The starting design is a nanobody (VHH) directed at an acyl carrier protein from an unclassified Kitasatospora.

Target sequence: MSSHVHPDLAEILVTAFQVPTEEVRPTATLEELGLDSLAVIELADILAERLAVQVTEGELAAGSSLAAVSALLGDRTGAR

Starting binder: QVQLQESGGGLVQPGGSLRLSCAASGRTIIDYYMSWFRQAPGKEREFVAVALRGGRGTFYADSVQGRFTVSRDDAKNTVYLQMNSLKPEDTAVYYCAIAEHLSSRRSDPYWGQGTQVTVSS

The predicted pose of the binder on its target:
């Protein structure tokens, strides 16, 4: 069974980073979606603001898959 | 209309230090990314450091990590770049930027006029 992409992560990628919806797949990596280091920094900032989760740039490294990032978000949602 | 005024540039020997300032007017900086970029002669402008919106954090280019510190004073509407252990390859015009978005696809930064930093033996 395929992993799920976190709905908020998918929305942020499409709206803030202009990723085509059809490219937002669990196996895709941030690097494959065209996110450079500044985009990864901004992604971490948006996630912190919207979901109240703290993730580091290293945890969102360009080789991270959307499934891996979604798992991190699932583990940390609700943390205050 | 926002305006950015950089200061603090100059000539310094290798190993020396400088502190750059960027005073913003016309808009409060608290909700914006405040960045430093630099451009050496014949090269493209490159990222140096960013202070995240609301003081949530800082990030640095690999080439300056551990030597430069960006900070912001939202009450004074000013951002700073402390540059230590300066090297000749740090020679460039340093630009302050204010932007709502950081990624290049959506970024529409307002740039300061720049301040020259020269590191010469």
């Amino acid at each position: 069974m395929s992993s799920h992409v976190h709905p908020d992560l998918a929305e942020i990628l499409v709206t803030a980073f202009q990723v085509p919806t059809e490219e937002v797949r669990p196996t895709a990596t941030l690097e494959e979606l065209g996110l450079d280091s500044l985009a990864v920094i901004e992604l971490a900032d948006i996630l912190a603001e919207r979901l109240a989760v703290q993730v580091t740039e290293g945890e969102l490294a360009a080789g991270s898959s959307l499934a891996a990032v979604s798992a991190l978000l699932g583990d940390r949602t609700g943390a205050r | 209309q926002v305006q950015l005024q950089e200061s603090g540039g100059g000539l310094v020997q290798p190993g020396g230090s400088l502190r750059l300032s960027c005073a913003a007017s016309g808009r409060t900086i608290i909700d914006y990314y405040m960045s430093w970029f630099r451009q050496a002669p014949g090269k493209e402008r490159e990222f140096v450091a960013v202070a995240l919106r609301g003081g949530r954090g800082t990030f640095y280019a690999d080439s300056v990590q551990g030597r430069f510190t960006v900070s912001r004073d939202d009450a004074k509407n000013t951002v700073y770049l402390q540059m230590n252990s300066l090297k000749p390859e740090d020679t460039a015009v340093y630009y302050c930027a204010i932007a709502e978005h950081l990624s290049s696809r959506r970024s529409d930064p307002y740039w300061g006029q720049g301040t020259q930093v020269t590191v010469s033996s």

Residues are numbered sequentially along each chain, without an antibody numbering scheme. All structures and binding effects here are computed, and none has been checked by experiment.

The binder sits mainly against the target helix carrying L38, I41, E42, D45 and E49. Its Y33, L52, R53 and R56 gather around the target's D45, while its F47, F59 and L102 cover the hydrophobic L38 and I41. Further along CDR3, S103, R105 and R106 reach the target's A16 and F17. Each variant is built on, and compared with, the best design so far, the incumbent.

## Variant 1: Y33->F and F59->Y

With Y33->F in CDR1 and F59->Y in CDR2, the binder is predicted to hold the target less firmly. F33 still touches the target's E42 but lacks the hydroxyl that hydrogen-bonded to D45. Y59 stays on the target's I41 and leaves E57, and binder R105 loses its bond to the F17 backbone. The missing hydroxyl is a plausible cause, but the substitutions are not tested separately, and neither is kept.

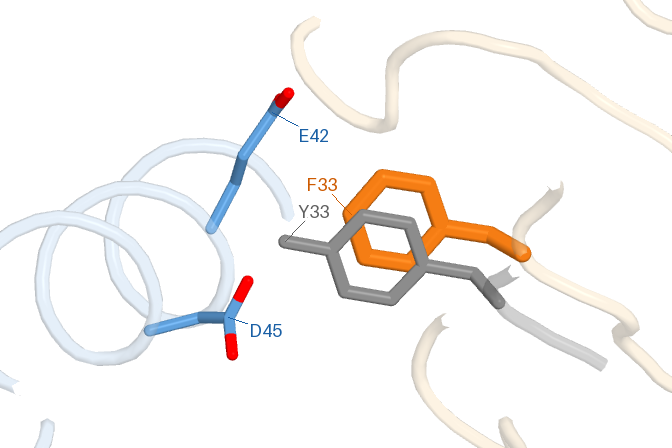
Y33->F beside target E42 and D45, with the old side chain gray, the new one orange and target residues blue. Only one of the repeated predictions is pictured each time, with dashes for its possible hydrogen bonds; a bond that most other predictions lack is treated as absent in the text.

## Variant 2: R106->H

The R106->H form is expected to grip the target about as tightly as the incumbent. This CDR3 side chain trades contact with the target's A16 for contact and a hydrogen bond with Q18. The exchange seems roughly even, and R106 stays.

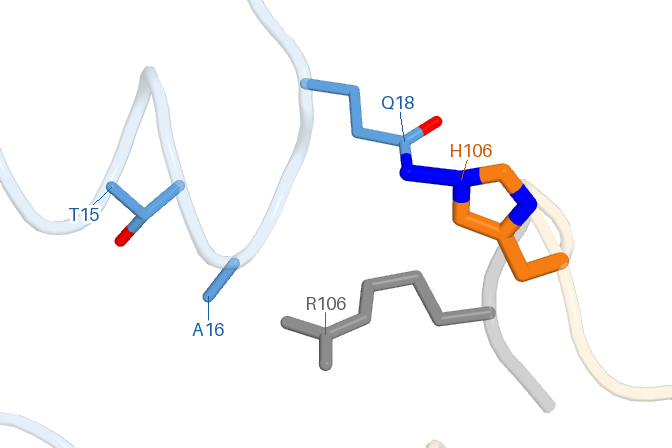
R106->H with target T15, A16 and Q18.

## Variant 3: L102->Y

The computed binding call for L102->Y is a loss. In CDR3, leucine lies against the target's L38, I41 and E42, and its backbone hydrogen-bonds to E42. Tyrosine keeps that bond but exchanges I41 for A39. Binder V50 picks up I41, yet R53 loses its salt bridge to the target's E49, S103 leaves A39, and R105 lets go of F17. The larger side chain probably disturbs the surrounding fit, and it is dropped.

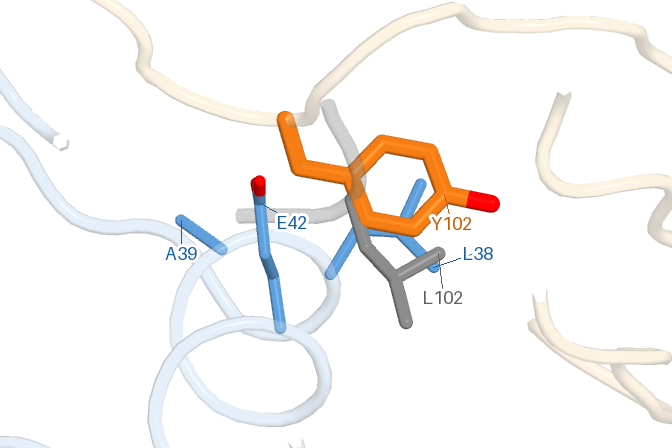
L102->Y with target L38, A39 and E42, the old binder overlaid on the new pose.

## Variant 4: L102->F

L102->F is predicted to be unfavorable for binding. Phenylalanine keeps the target's L38 and E42, including the backbone bond, but also loses I41, while binder R106 gains a contact with Q18. A flat ring may follow this surface less well than branched leucine does in this setting. L102 stays.

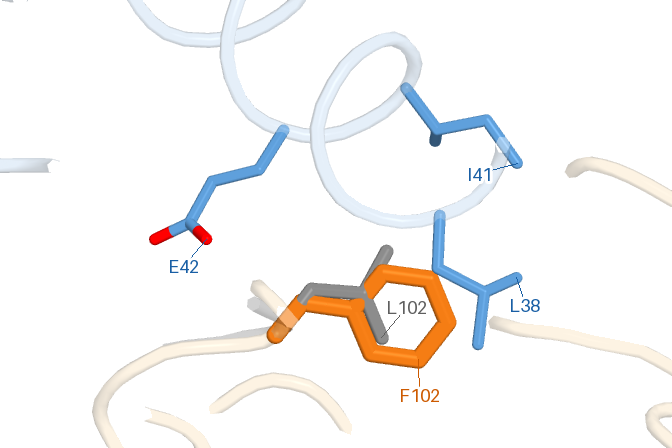
L102->F with target L38, I41 and E42.

## Variant 5: R105->F

Taken alone, the R105->F variant is expected to bind much less tightly than the incumbent. The CDR3 arginine hydrogen-bonds to the backbone of the target's F17, and with phenylalanine the binder cannot be placed reliably. A phenyl ring donates no hydrogen bonds and removes a positive charge near an acidic target, and either could matter. R105 stays.

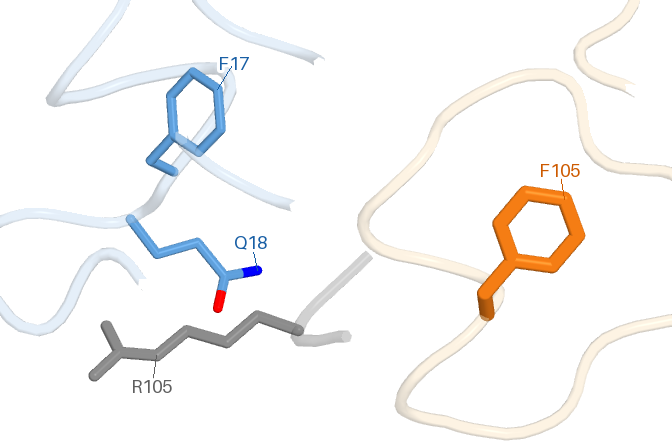
R105->F with target F17 and Q18, the variant overlaid on the earlier design's pose.

## Variant 6: S103->D

With S103->D in CDR3, the binder is predicted to hold the target more firmly. Aspartate keeps serine's contacts with the target's F17 and A39 and the backbone bond to E42. However, it loses the side-chain bond to E42 and puts a negative charge near the target's D36. Both would normally be costs, so the contacts do not explain the gain. This variant becomes the incumbent.

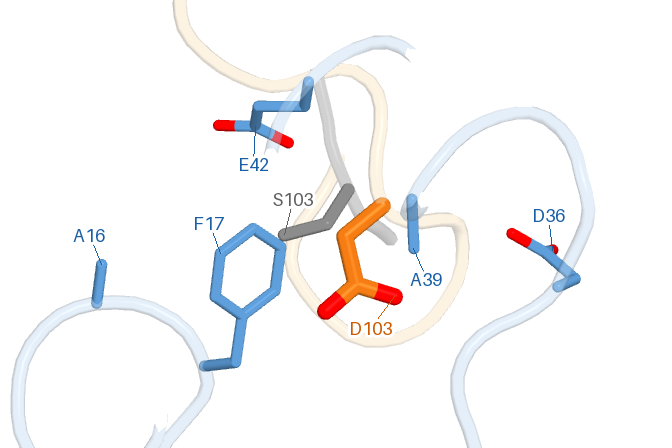
S103->D with target A16, F17, D36, A39 and E42.

## Variant 7: L52->K

The L52->K form is modelled as gripping the target about as tightly as the incumbent. In CDR2, lysine preserves leucine's contact with the target's D45 and adds a salt bridge to E57. The cost of desolvating the charges and ordering a flexible side chain may cancel the benefit. The incumbent is unchanged.

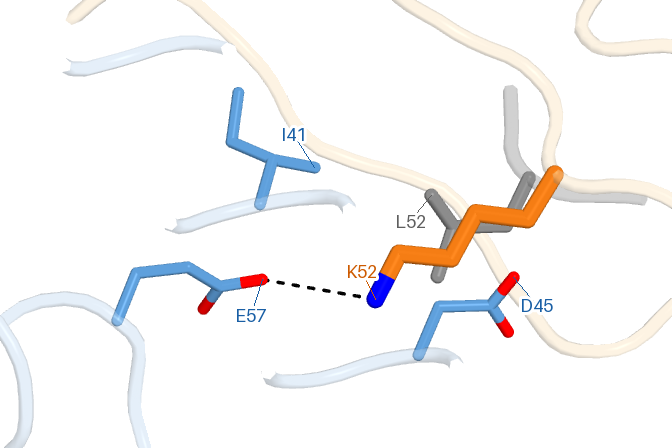
L52->K with target I41, D45 and E57.

## Variant 8: D108->N

The computed call for D108->N is essentially no change in binding. Neither residue at this CDR3 position makes a lasting contact with the target, so removing this negative charge appears to matter little. D108 stays.

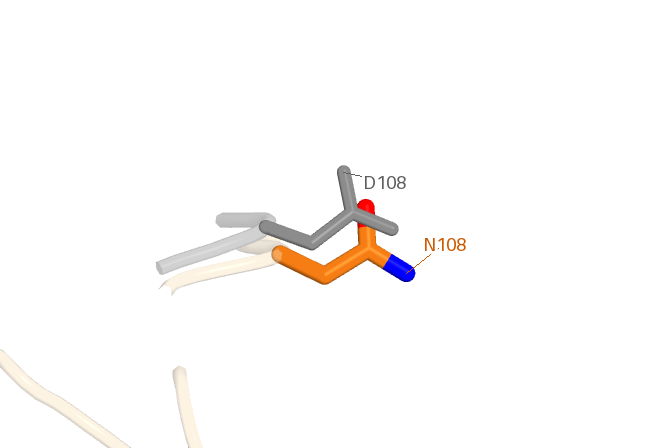
D108->N, with no target residue near enough to show.

## Variant 9: D103->N

D103->N is predicted to be unfavorable for binding. Asparagine keeps the contacts with the target's F17 and A39, removes the like-charge pairing with D36, and adds hydrogen bonds to the E42 side chain and A16 backbone. It looks better on paper, yet like serine it trails aspartate. The charge might help shape the binder's own loop, but that is conjecture. D103 stays.

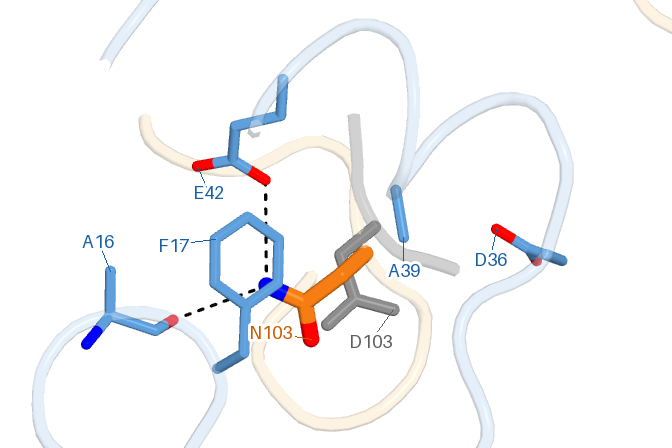
D103->N with target A16, F17, D36, A39 and E42.

## Variant 10: L102->Y with D103 in place

On this background, the L102->Y variant is expected to bind far less tightly than the incumbent. Leucine covers the target's L38 and I41 and bonds to E42 through its backbone, whereas tyrosine yields no dependable model of the complex. Having cost something on both backgrounds, a bulky ring with a polar tip seems ill suited to this patch. It is dropped again.

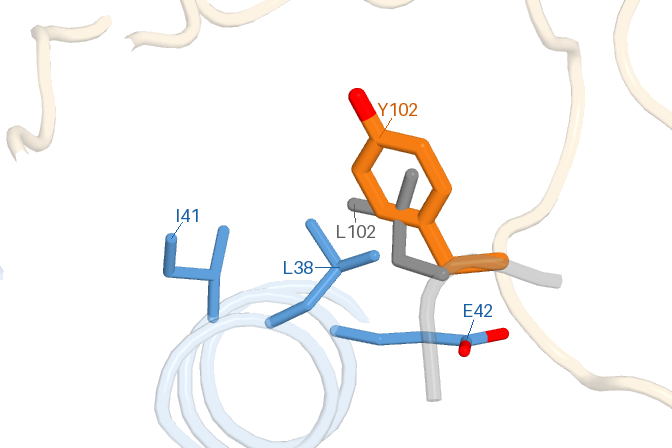
L102->Y with target L38, I41 and E42.

## Variant 11: L102->F with D103 in place

With L102->F, the binder is now predicted to hold the target about as firmly as the incumbent. This time the ring retains the target's I41 along with L38 and touches E42, and binder V50 also reaches I41. Keeping I41 may be why the earlier penalty disappears, which suggests that tolerance for a ring depends on its neighbors. With nothing gained, L102 stays.

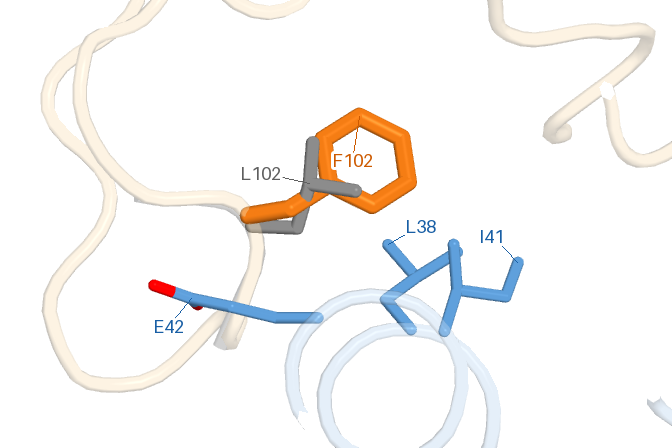
L102->F with target L38, I41 and E42.

## Variant 12: G54->R

The G54->R form is expected to grip the target more tightly. Neither glycine nor arginine at this CDR2 position touches the target consistently, so no direct contact accounts for it. Longer-range attraction to the acidic surface or a less flexible loop could contribute. This is the new incumbent, carrying D103 and R54.

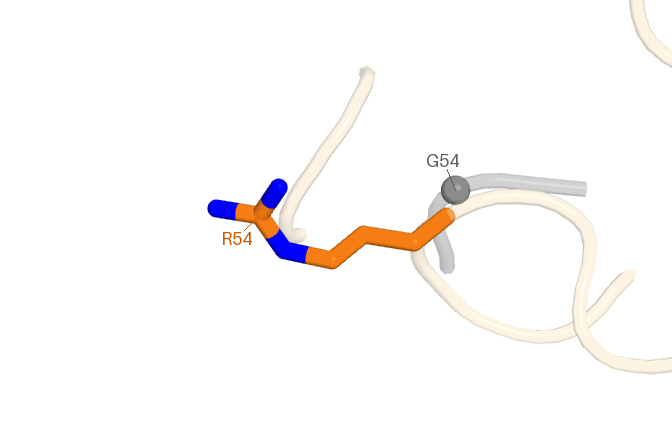
G54->R, with no target residue near enough to show.

## Variant 13: R53->L

The computed binding call for R53->L is a loss. This CDR2 arginine forms salt bridges with the target's D45 and E49, while leucine only grazes D45. The two carboxylates, a helical turn apart, seem to need a long, positively charged partner. R53 stays.

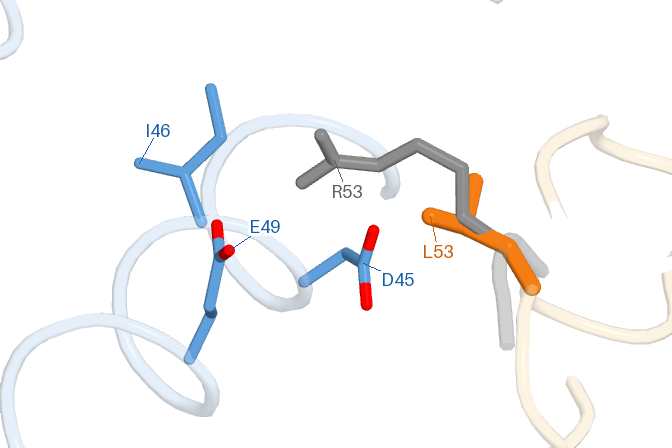
R53->L with target D45, I46 and E49.

## Variant 14: L52->K and R106->L

Together, L52->K and R106->L are predicted to be favorable for binding. K52 again adds a salt bridge to the target's E57. In the incumbent, R106 bonds to the target's A16 backbone, touches Q18 and forms a salt bridge with E42. L106 gives up the polar interactions and rests against F17 and Q18, a reasonable home for a hydrophobic side chain.

L52->K was neutral on an earlier background, but R106->L is never tested alone, so the gain belongs to the pair. Both are carried forward.

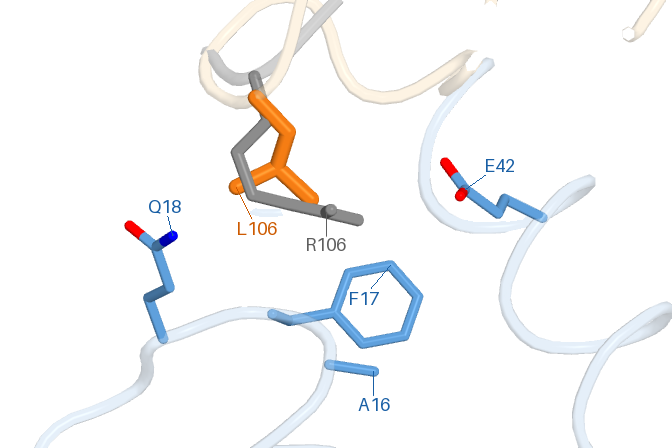
R106->L with target A16, F17, Q18 and E42.

## Variant 15: D103->N and S104->H

The variant with D103->N and S104->H in CDR3 is expected to bind less tightly than the incumbent. N103 keeps the target's F17, A39 and the backbone bond to E42, while H104, like serine, only brushes D36. Binder R105 loses a hydrogen bond to the target's G34 backbone. The result agrees with the earlier preference for D103, though histidine's share is unknown. Neither is kept.

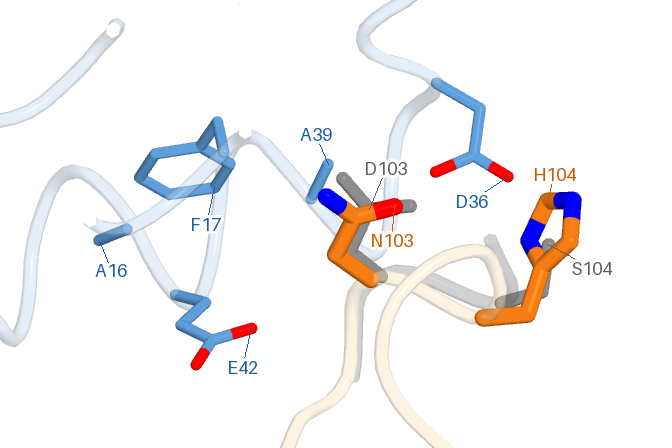
D103->N and S104->H with target A16, F17, D36, A39 and E42.

## Variant 16: R56->Y and F59->L

With R56->Y and F59->L in CDR2, the binder is predicted to hold the target far less firmly, and its position becomes uncertain. R56 had salt bridges to the target's D45 and E49, and F59 lay against I41 and E57. Losing the charge, shrinking the hydrophobic contact or both could be responsible. The incumbent stands.

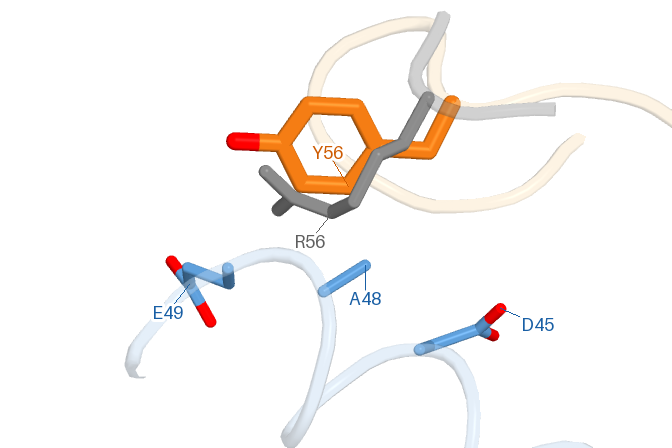
R56->Y with target D45, A48 and E49.

## Variant 17: Y33->S

The Y33->S form is expected to grip the target far less tightly, with no trustworthy bound arrangement. Tyrosine lies across the target's E42 and D45 and hydrogen-bonds to D45. Serine has a hydroxyl too, but probably lacks the reach and surface to do either job. Y33 stays.

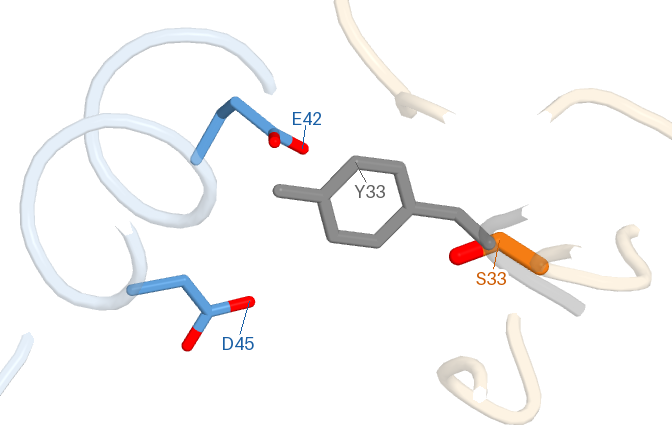
Y33->S with target E42 and D45.

## The final design and what the target wants

The best design is variant 14, carrying L52->K, G54->R, S103->D and R106->L. It is predicted to bind far better than the start, with a confidently modelled interface.

Final binder: QVQLQESGGGLVQPGGSLRLSCAASGRTIIDYYMSWFRQAPGKEREFVAVAKRRGRGTFYADSVQGRFTVSRDDAKNTVYLQMNSLKPEDTAVYYCAIAEHLDSRLSDPYWGQGTQVTVSS

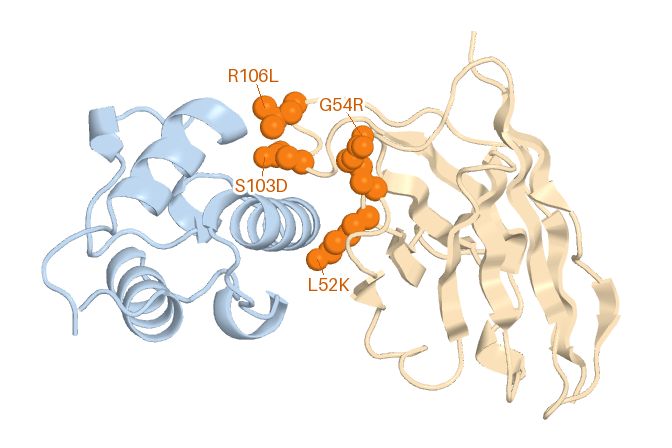
The final complex, with the target pale blue, the binder pale orange and side chains that differ from the start as orange spheres.

The predictions favor positive charge in CDR2 facing the target's acidic residues: R53 and R56 on D45 and E49, K52 on E57, and R54 nearby without steady contact. They favor tyrosine at binder position 33, where a ring and hydroxyl together meet the target's E42 and D45. Binder H101 also hydrogen-bonds to E42 in the final model, though it is never varied.

The target's L38 and I41 take hydrophobic cover from binder F47, F59 and L102, with phenylalanine at 102 no better than even. Around the target's F17, the models favor a hydrogen-bond donor such as R105, a leucine at 106 as tested alongside K52, and aspartate over serine or asparagine at 103, despite the target's neighboring D36.

They argue against tyrosine at 102, shrinking Y33, and replacing R53 or R105 with hydrophobic residues, or R56 and F59 together with tyrosine and leucine. An extra hydrogen bond or salt bridge does not by itself ensure a predicted gain.